Side-chain swaps in a minibinder against an Acinetobacter colicin immunity protein

This site on a colicin immunity protein from Acinetobacter poses a problem of mixed chemistry. Aspartates and glutamates lie among exposed leucine, methionine and aromatic side chains, spread over helices and loops. A binder has to cover the greasy parts while compensating any charged or polar group that it takes out of water.

The target sequence is: MLRNIDKIVLDKLYFILENEIFDYRIVAKEAYLIRLDMDYLELSEDLQNLIDELIGMDTGEEGEFSLTKDEIIAKINSIENLR

The starting binder, 75 residues long, is: SARERVQALVRELERAGAPPELVEKHVAGVQLNYDRIVEALAPSATPERIDEQANEVADKLANATLDLNRIRQAQ

All structures and binding effects here come from computation, and none has been measured at the bench. Each round makes one or two swaps in the parent sequence, meaning the best binder so far. In the starting model, the binder's second helix runs from target Leu41, past Asp52 and Glu53, to the loop bearing Phe65. Its third helix returns by way of target Thr59, Ile55 and Tyr32 to Leu36 and Met38.

When introduced into the starting binder, Leu32Ile and Lys60Leu are predicted to impair binding. Binder Leu32, on the second helix, rests against target Asn49 and Glu53, while binder Lys60, on the third, hydrogen-bonds to the backbone of target Asp58. A leucine side chain cannot make that bond, which may account for the loss, but the variant has no reliable pose and either swap could be responsible. The parent sequence stays.

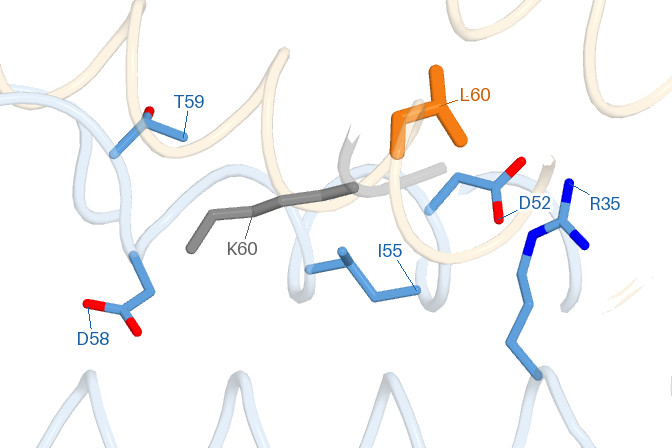
Lys60Leu is overlaid on the parent's pose near target Ile55, Asp58 and Thr59, with the old side chain gray, the new one orange and target residues blue. Here and below, any dashes link polar atoms that lie close in one sampled model; only those that persist from model to model count as bonds in the text.

When Lys25Arg is introduced into the second helix, predicted binding improves greatly. The lysine lies against target Tyr40 and Gln48 and hydrogen-bonds to Asn49. Arginine keeps these contacts and adds a hydrogen bond to target Tyr40, packing against Leu41 and a salt bridge with Asp52. Its flat guanidinium group can donate hydrogen bonds in several directions at once, which probably outweighs the nearby positive charge of target Arg35. This variant becomes the parent sequence.

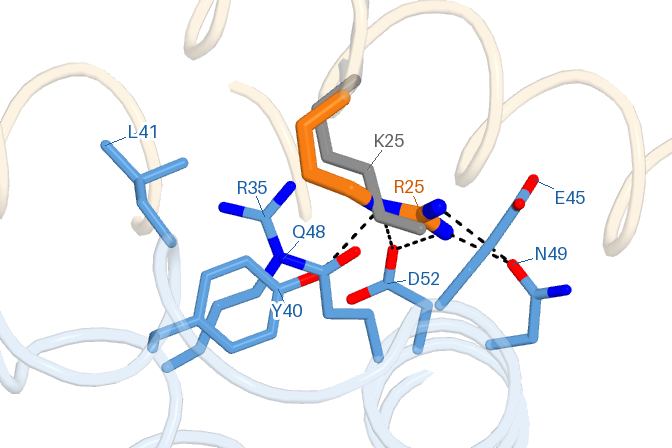
Lys25Arg is shown with target Arg35, Tyr40, Gln48, Asn49 and Asp52.

Asn33Tyr and Gln75Ile together appear, in the model, highly unfavorable to binding. Binder Asn33 hydrogen-bonds from the second helix to the backbone of target Asp52, whereas the binder's terminal Gln75 has no steady partner in this parent. I suspect the bulky ring replacing a small amide, but no trustworthy pose emerges and the swaps are not separated. Both are dropped.

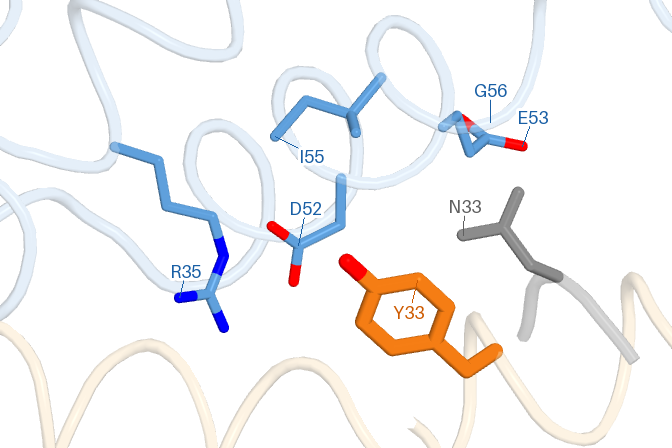
Asn33Tyr is overlaid on the parent's pose beside target Asp52, Glu53 and Gly56.

Introducing Val57Ala into the third helix sharply lowers the binder's predicted affinity. The valine packs against target Thr59, and the alanine variant cannot be placed with confidence. Trimming two methyl groups may leave a gap against the target loop or loosen the binder's own packing. Valine stays.

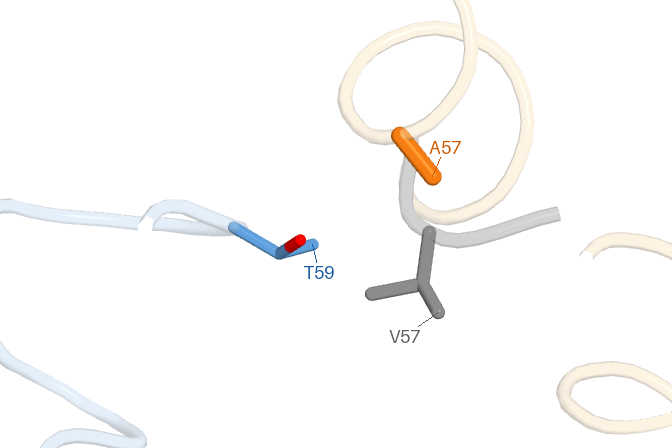
Val57Ala is shown next to target Thr59.

With Arg25Tyr, computed binding deteriorates severely against the parent sequence. The arginine ties target Tyr40, Asn49 and Asp52 together through hydrogen bonds and a salt bridge. Tyrosine brings a rigid, neutral ring that presumably cannot reproduce this arrangement, though its pose is too uncertain to inspect. Arginine is retained.

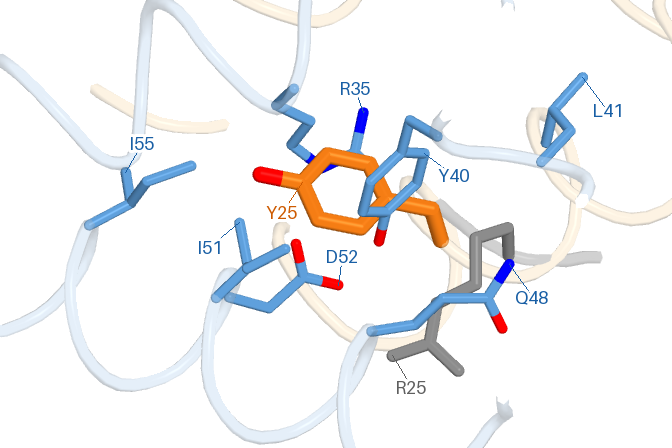
Arg25Tyr is overlaid on the parent's pose among target Tyr40, Gln48 and Asp52.

Placed together in the second helix, Gly29Arg and Asn33His are predicted to impair binding badly. Binder Gly29 only grazes target Asp52, whose backbone is the hydrogen-bond partner of binder Asn33. An arginine might seem suited to this acidic neighborhood, but there may be no room for it, and histidine may miss the backbone bond. Without a dependable pose these remain guesses, and neither swap is kept.

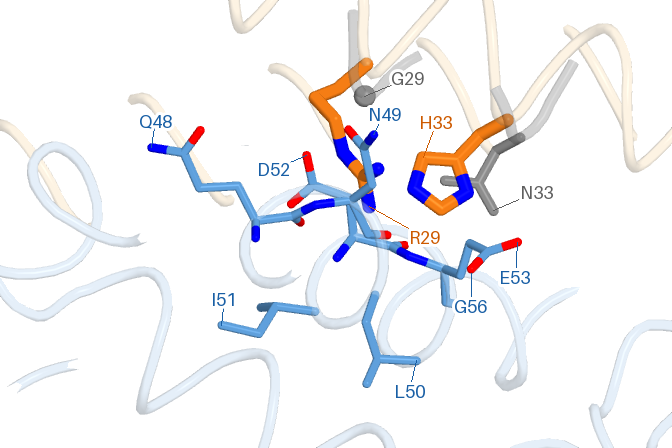
Gly29Arg and Asn33His are overlaid on the parent's pose near target Asn49, Asp52 and Glu53.

When His26Phe and Ala40Val enter the second helix, modelled binding improves. Binder residue 26 just brushes target Arg35 with either ring, and binder residue 40 sits against target Phe65 before and after. Valine offers that phenylalanine more nonpolar surface, a plausible source of the gain, although the credit belongs to the pair. Elsewhere, binder Arg36 gains a hydrogen bond to the backbone of target Ser66, and binder Ile71 gains contact with target Met38. Both swaps are carried forward.

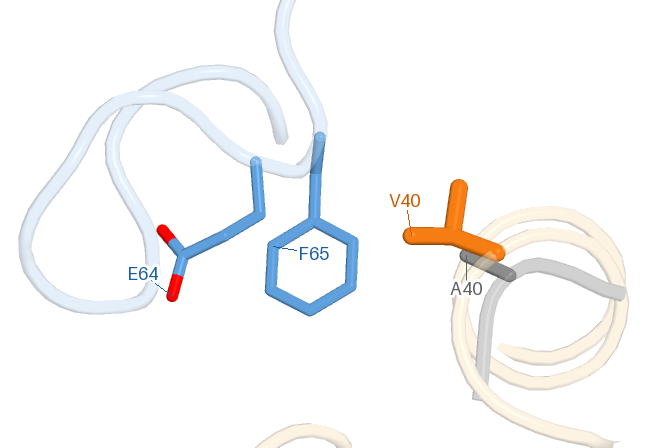
Ala40Val is shown with target Glu64 and Phe65.

The combination of Arg25Met and Asn33His seems strongly unfavorable to predicted binding. Methionine is long and flexible but has no charge to offer target Asp52, and histidine changes the geometry available for bonding to that residue's backbone. Both grips on Asp52 may therefore suffer, though the model settles on no convincing pose. The parent sequence is unchanged.

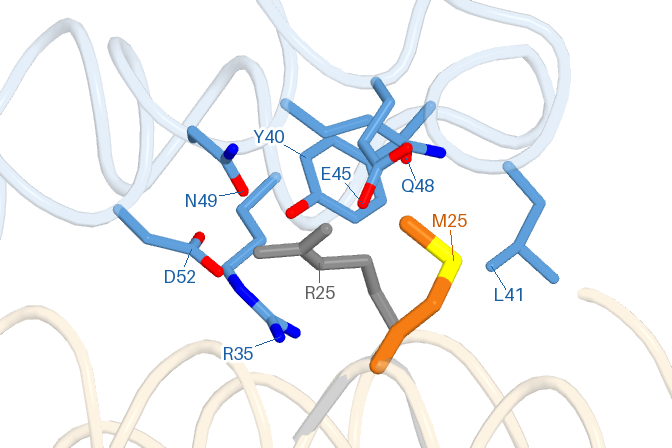
Arg25Met is overlaid on the parent's pose among target Tyr40, Asn49 and Asp52.

Introducing Gln73Arg leaves the expected affinity about where it was. Neither side chain makes a lasting target contact from this spot late in the third helix, and binder Arg25 loses its packing against target Leu41 at no evident cost. Extra positive charge apparently does little without a partner. The swap is not adopted.

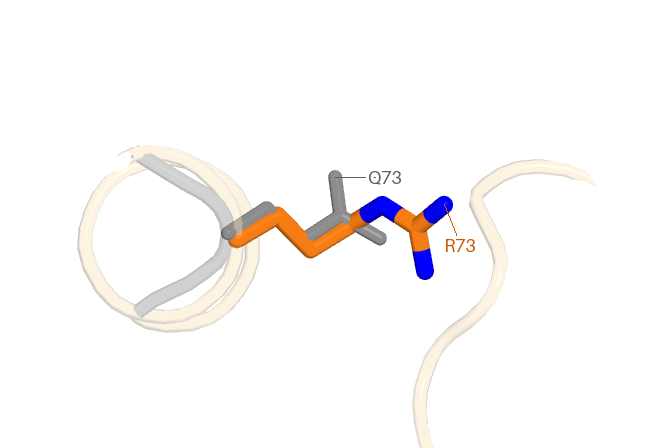
Gln73Arg is shown with no target residue near enough to draw.

With Leu22Lys, predicted binding falls below that of the parent sequence. Both side chains reach from the second helix to target Leu41, but lysine brings a charge to a hydrophobic contact, probably a poorer match. Binder Ala64 also loses its backbone hydrogen bond to target Tyr32, and binder Ile71 leaves target Met38. Leucine stays.

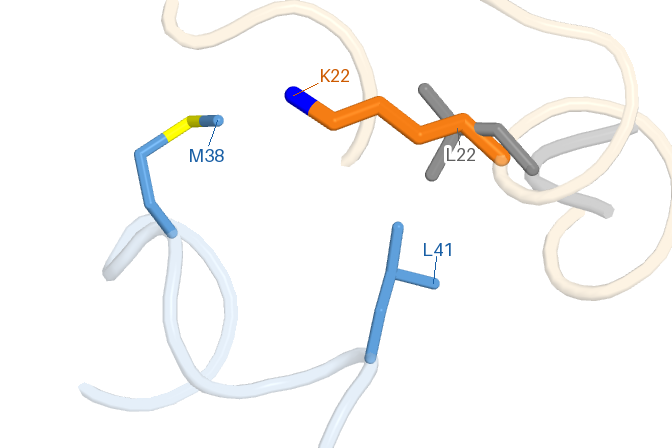
Leu22Lys is shown beside target Met38 and Leu41.

Introduced as a pair, Arg25His and Arg72Tyr greatly impair computed binding. The shorter histidine touches and hydrogen-bonds to target Gln48 alone, giving up arginine's links to Tyr40, Leu41, Asn49 and Asp52. On the third helix, binder residue 72 shifts from target Leu41 to Met38. The lost polar network is the likelier cause, but the tyrosine may contribute, and both are set aside.

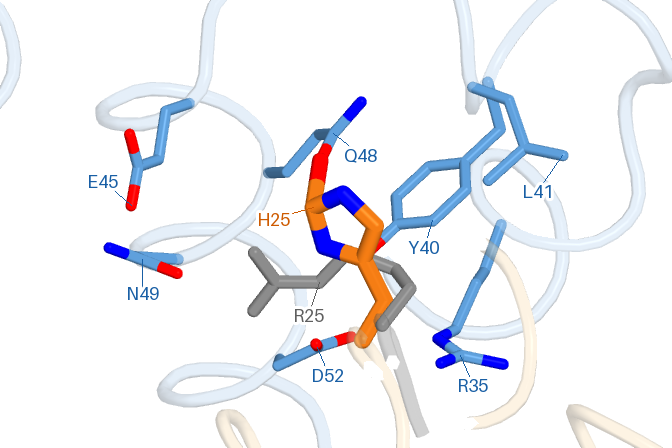
Arg25His is shown with target Tyr40, Gln48, Asn49 and Asp52.

When Leu68Lys and Gln75Arg go into the parent sequence, predicted binding declines. Binder Leu68, on the third helix, leans on target Tyr40 in this parent. Lysine instead lies along target Leu36 and hydrogen-bonds to the backbones of Leu36 and Met38, while binder residue 75 loses its contact with target Met38. The new bonds may not repay the cost of taking an ammonium group partly out of water. Neither swap goes forward.

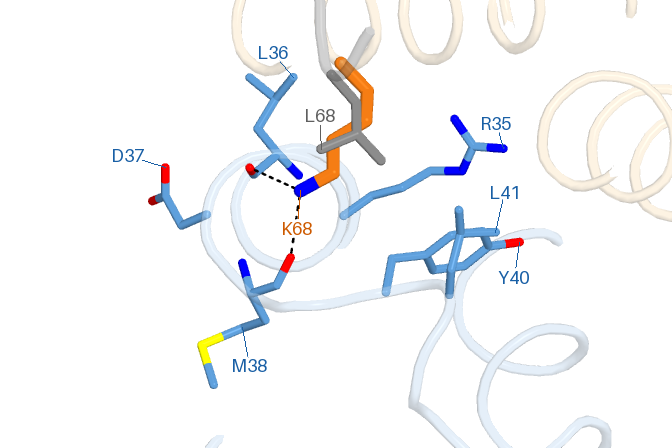
Leu68Lys is shown near target Leu36, Met38 and Tyr40.

Leu41Tyr with Lys60Phe looks very unfavorable to binding in the calculation. In the parent, binder Leu41 packs against target Phe65, and binder Lys60 makes both a backbone hydrogen bond and a salt bridge with target Asp58. Phenylalanine can supply neither polar interaction, and tyrosine may crowd the target's ring. No reliable pose is available to check either idea, and the parent sequence stands.

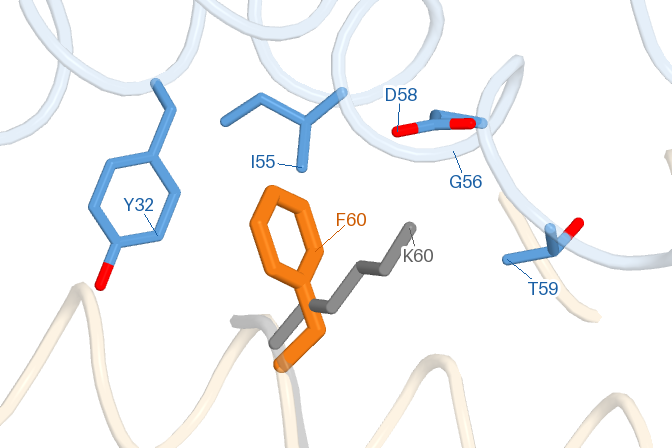
Lys60Phe is overlaid on the parent's pose near target Tyr32, Ile55 and Asp58.

Introducing Arg25Ile lowers the predicted affinity steeply. Of all arginine's contacts, isoleucine retains only the packing against target Tyr40, and binder Ile71 and Arg72 come away from target Met38 and Leu41, respectively. Since this swap comes alone, it argues that hydrophobic contact cannot stand in for arginine's reach and polar bonds. It is discarded.

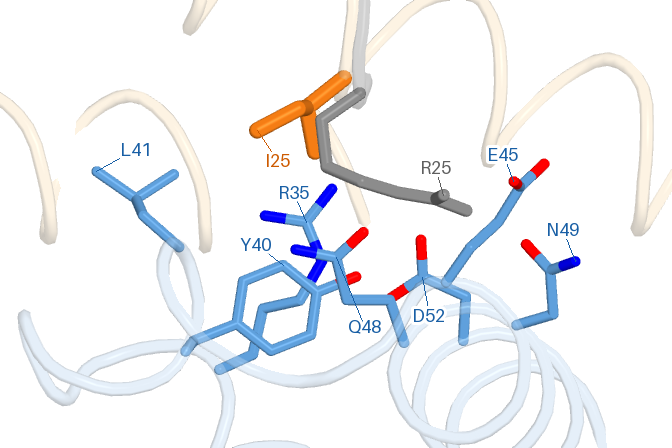
Arg25Ile is shown among target Tyr40, Leu41, Gln48 and Asp52.

With Asn33Gln and Ala64Asp, modelled binding holds roughly steady. Glutamine preserves the hydrogen bond to the backbone of target Asp52, suggesting that a longer amide can serve. On the third helix, binder Asp64 still touches target Tyr32 but lacks alanine's backbone hydrogen bond to it and its packing against target Arg35. New contacts, including binder Lys60 with target Ile55 and binder Ile71 with target Leu36, may compensate. The parent sequence is kept.

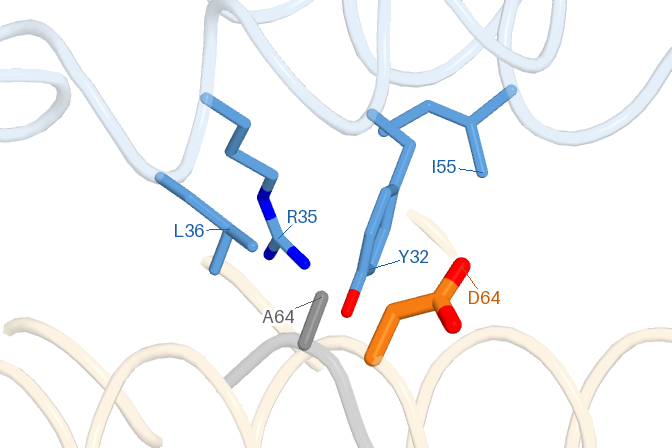
Ala64Asp is shown with target Tyr32, Arg35 and Leu36.

When introduced into this binder, Leu32Ile and Asp67Glu are predicted to improve binding. In this parent, binder Leu32 touches only target Asn49, whereas isoleucine reaches Glu53 too. Binder residue 67, on the third helix, stays against target Leu36. Binder Lys60 gains packing with target Tyr32 and Ile55, and target Leu41 exchanges binder Arg25 for binder Leu68, so the interface may be seating itself more snugly. Both swaps join the parent sequence. This casts suspicion on Lys60Leu in the first round, although the background has since changed.

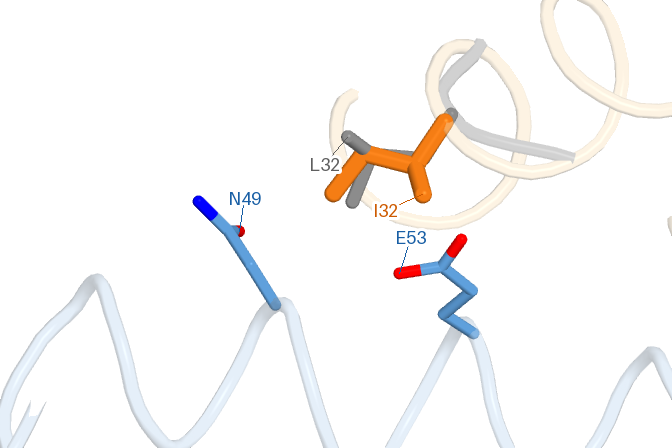
Leu32Ile is shown against target Asn49 and Glu53.

When Ala42Gly is introduced into the loop between the binder's second and third helices, computed binding improves. Neither residue holds a target contact, so direct contacts do not explain the result. Glycine allows backbone angles that alanine disfavors and may let the helices settle differently. In keeping with that, binder Gln53 gains a hydrogen bond to target Thr59, and binder Leu61 reaches target Asp52. The swap is carried forward.

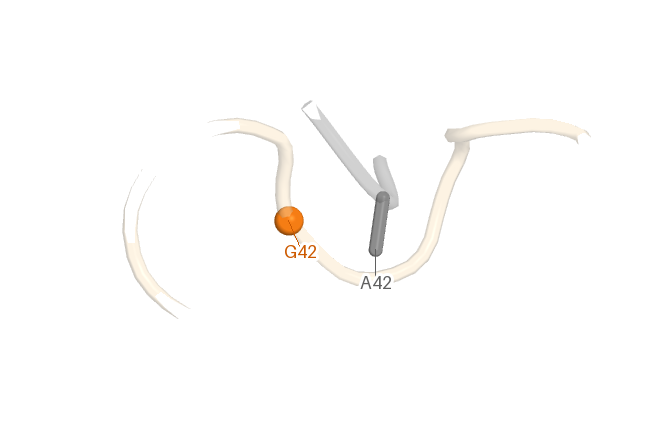
Ala42Gly is shown with no target residue within drawing distance.

Gln53Asn, on the third helix, seems of little consequence for predicted binding. The shorter amide still packs against target Thr59 and Phe65 but loses the hydrogen bond to Thr59. Binder Lys60 and Ala64 also give up interactions with target Tyr32, while binder Arg36 gains a hydrogen bond to the backbone of target Phe65, perhaps offsetting the losses. Glutamine remains.

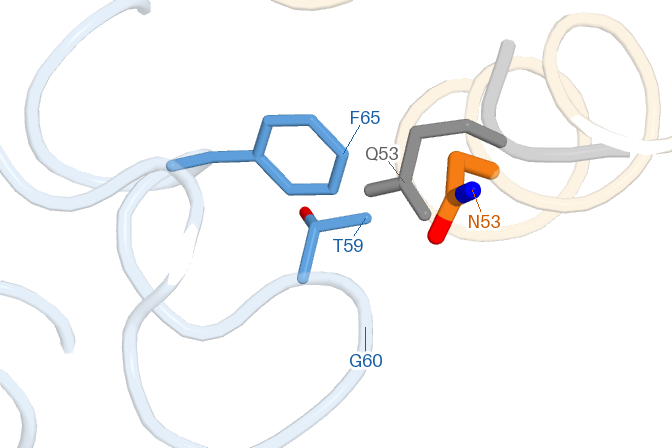
Gln53Asn is shown with target Thr59, Gly60 and Phe65.

Introducing Arg25Gln and Leu68Lys greatly lowers the expected affinity. Glutamine hydrogen-bonds to target Tyr40 and Asp52 but forms no salt bridge and drops the bonds to Gln48 and Asn49. Binder Lys68 again finds the backbones of target Leu36 and Met38, at the expense of leucine's packing against target Met38 and Leu41. Both changes plausibly hurt, and neither is retained.

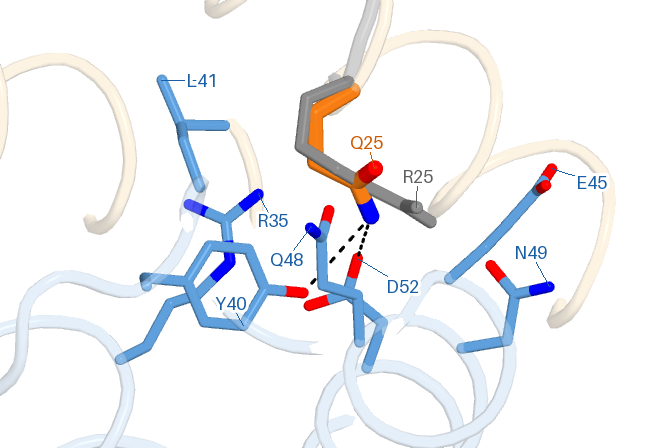
Arg25Gln is shown among target Tyr40, Gln48, Asn49 and Asp52.

The best design overall carries Lys25Arg, His26Phe, Leu32Ile, Ala40Val, Ala42Gly and Asp67Glu. It is predicted to bind far better than the starting binder, and its interface is modelled with confidence.

Its sequence is: SARERVQALVRELERAGAPPELVERFVAGVQINYDRIVEVLGPSATPERIDEQANEVADKLANATLELNRIRQAQ

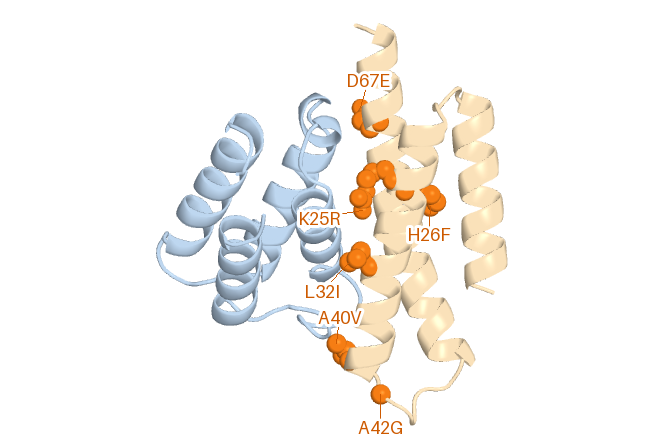
The whole final complex is shown with the target pale blue, the binder pale orange and the side chains that differ from the start as orange spheres.

The predictions favor, most clearly, arginine at binder position 25, where it pairs with target Asp52 and hydrogen-bonds to Tyr40, Gln48 and Asn49. Lysine falls well short, so shape seems to matter along with charge. Paired swaps point more tentatively to an amide at binder position 33 for the backbone of target Asp52, and to lysine at binder position 60 for target Asp58.

Around these polar anchors, the favored designs use aliphatic side chains: binder Leu22 against target Leu41, binder Val57 near target Thr59, binder Ile37, Val40 and Leu41 around target Phe65, and binder Leu68 and Ile71 over target Met38. The binder's loop is better served by glycine at 42, while its Phe26 with Val40, and Ile32 with Glu67, are supported only as pairs. In the binder, the models argue against replacing Arg25, shrinking Val57 or putting lysine at 22. With less certainty, they also discourage lysine at 68, a large side chain at 29, rings at 33 or 41, and a nonpolar residue at 60.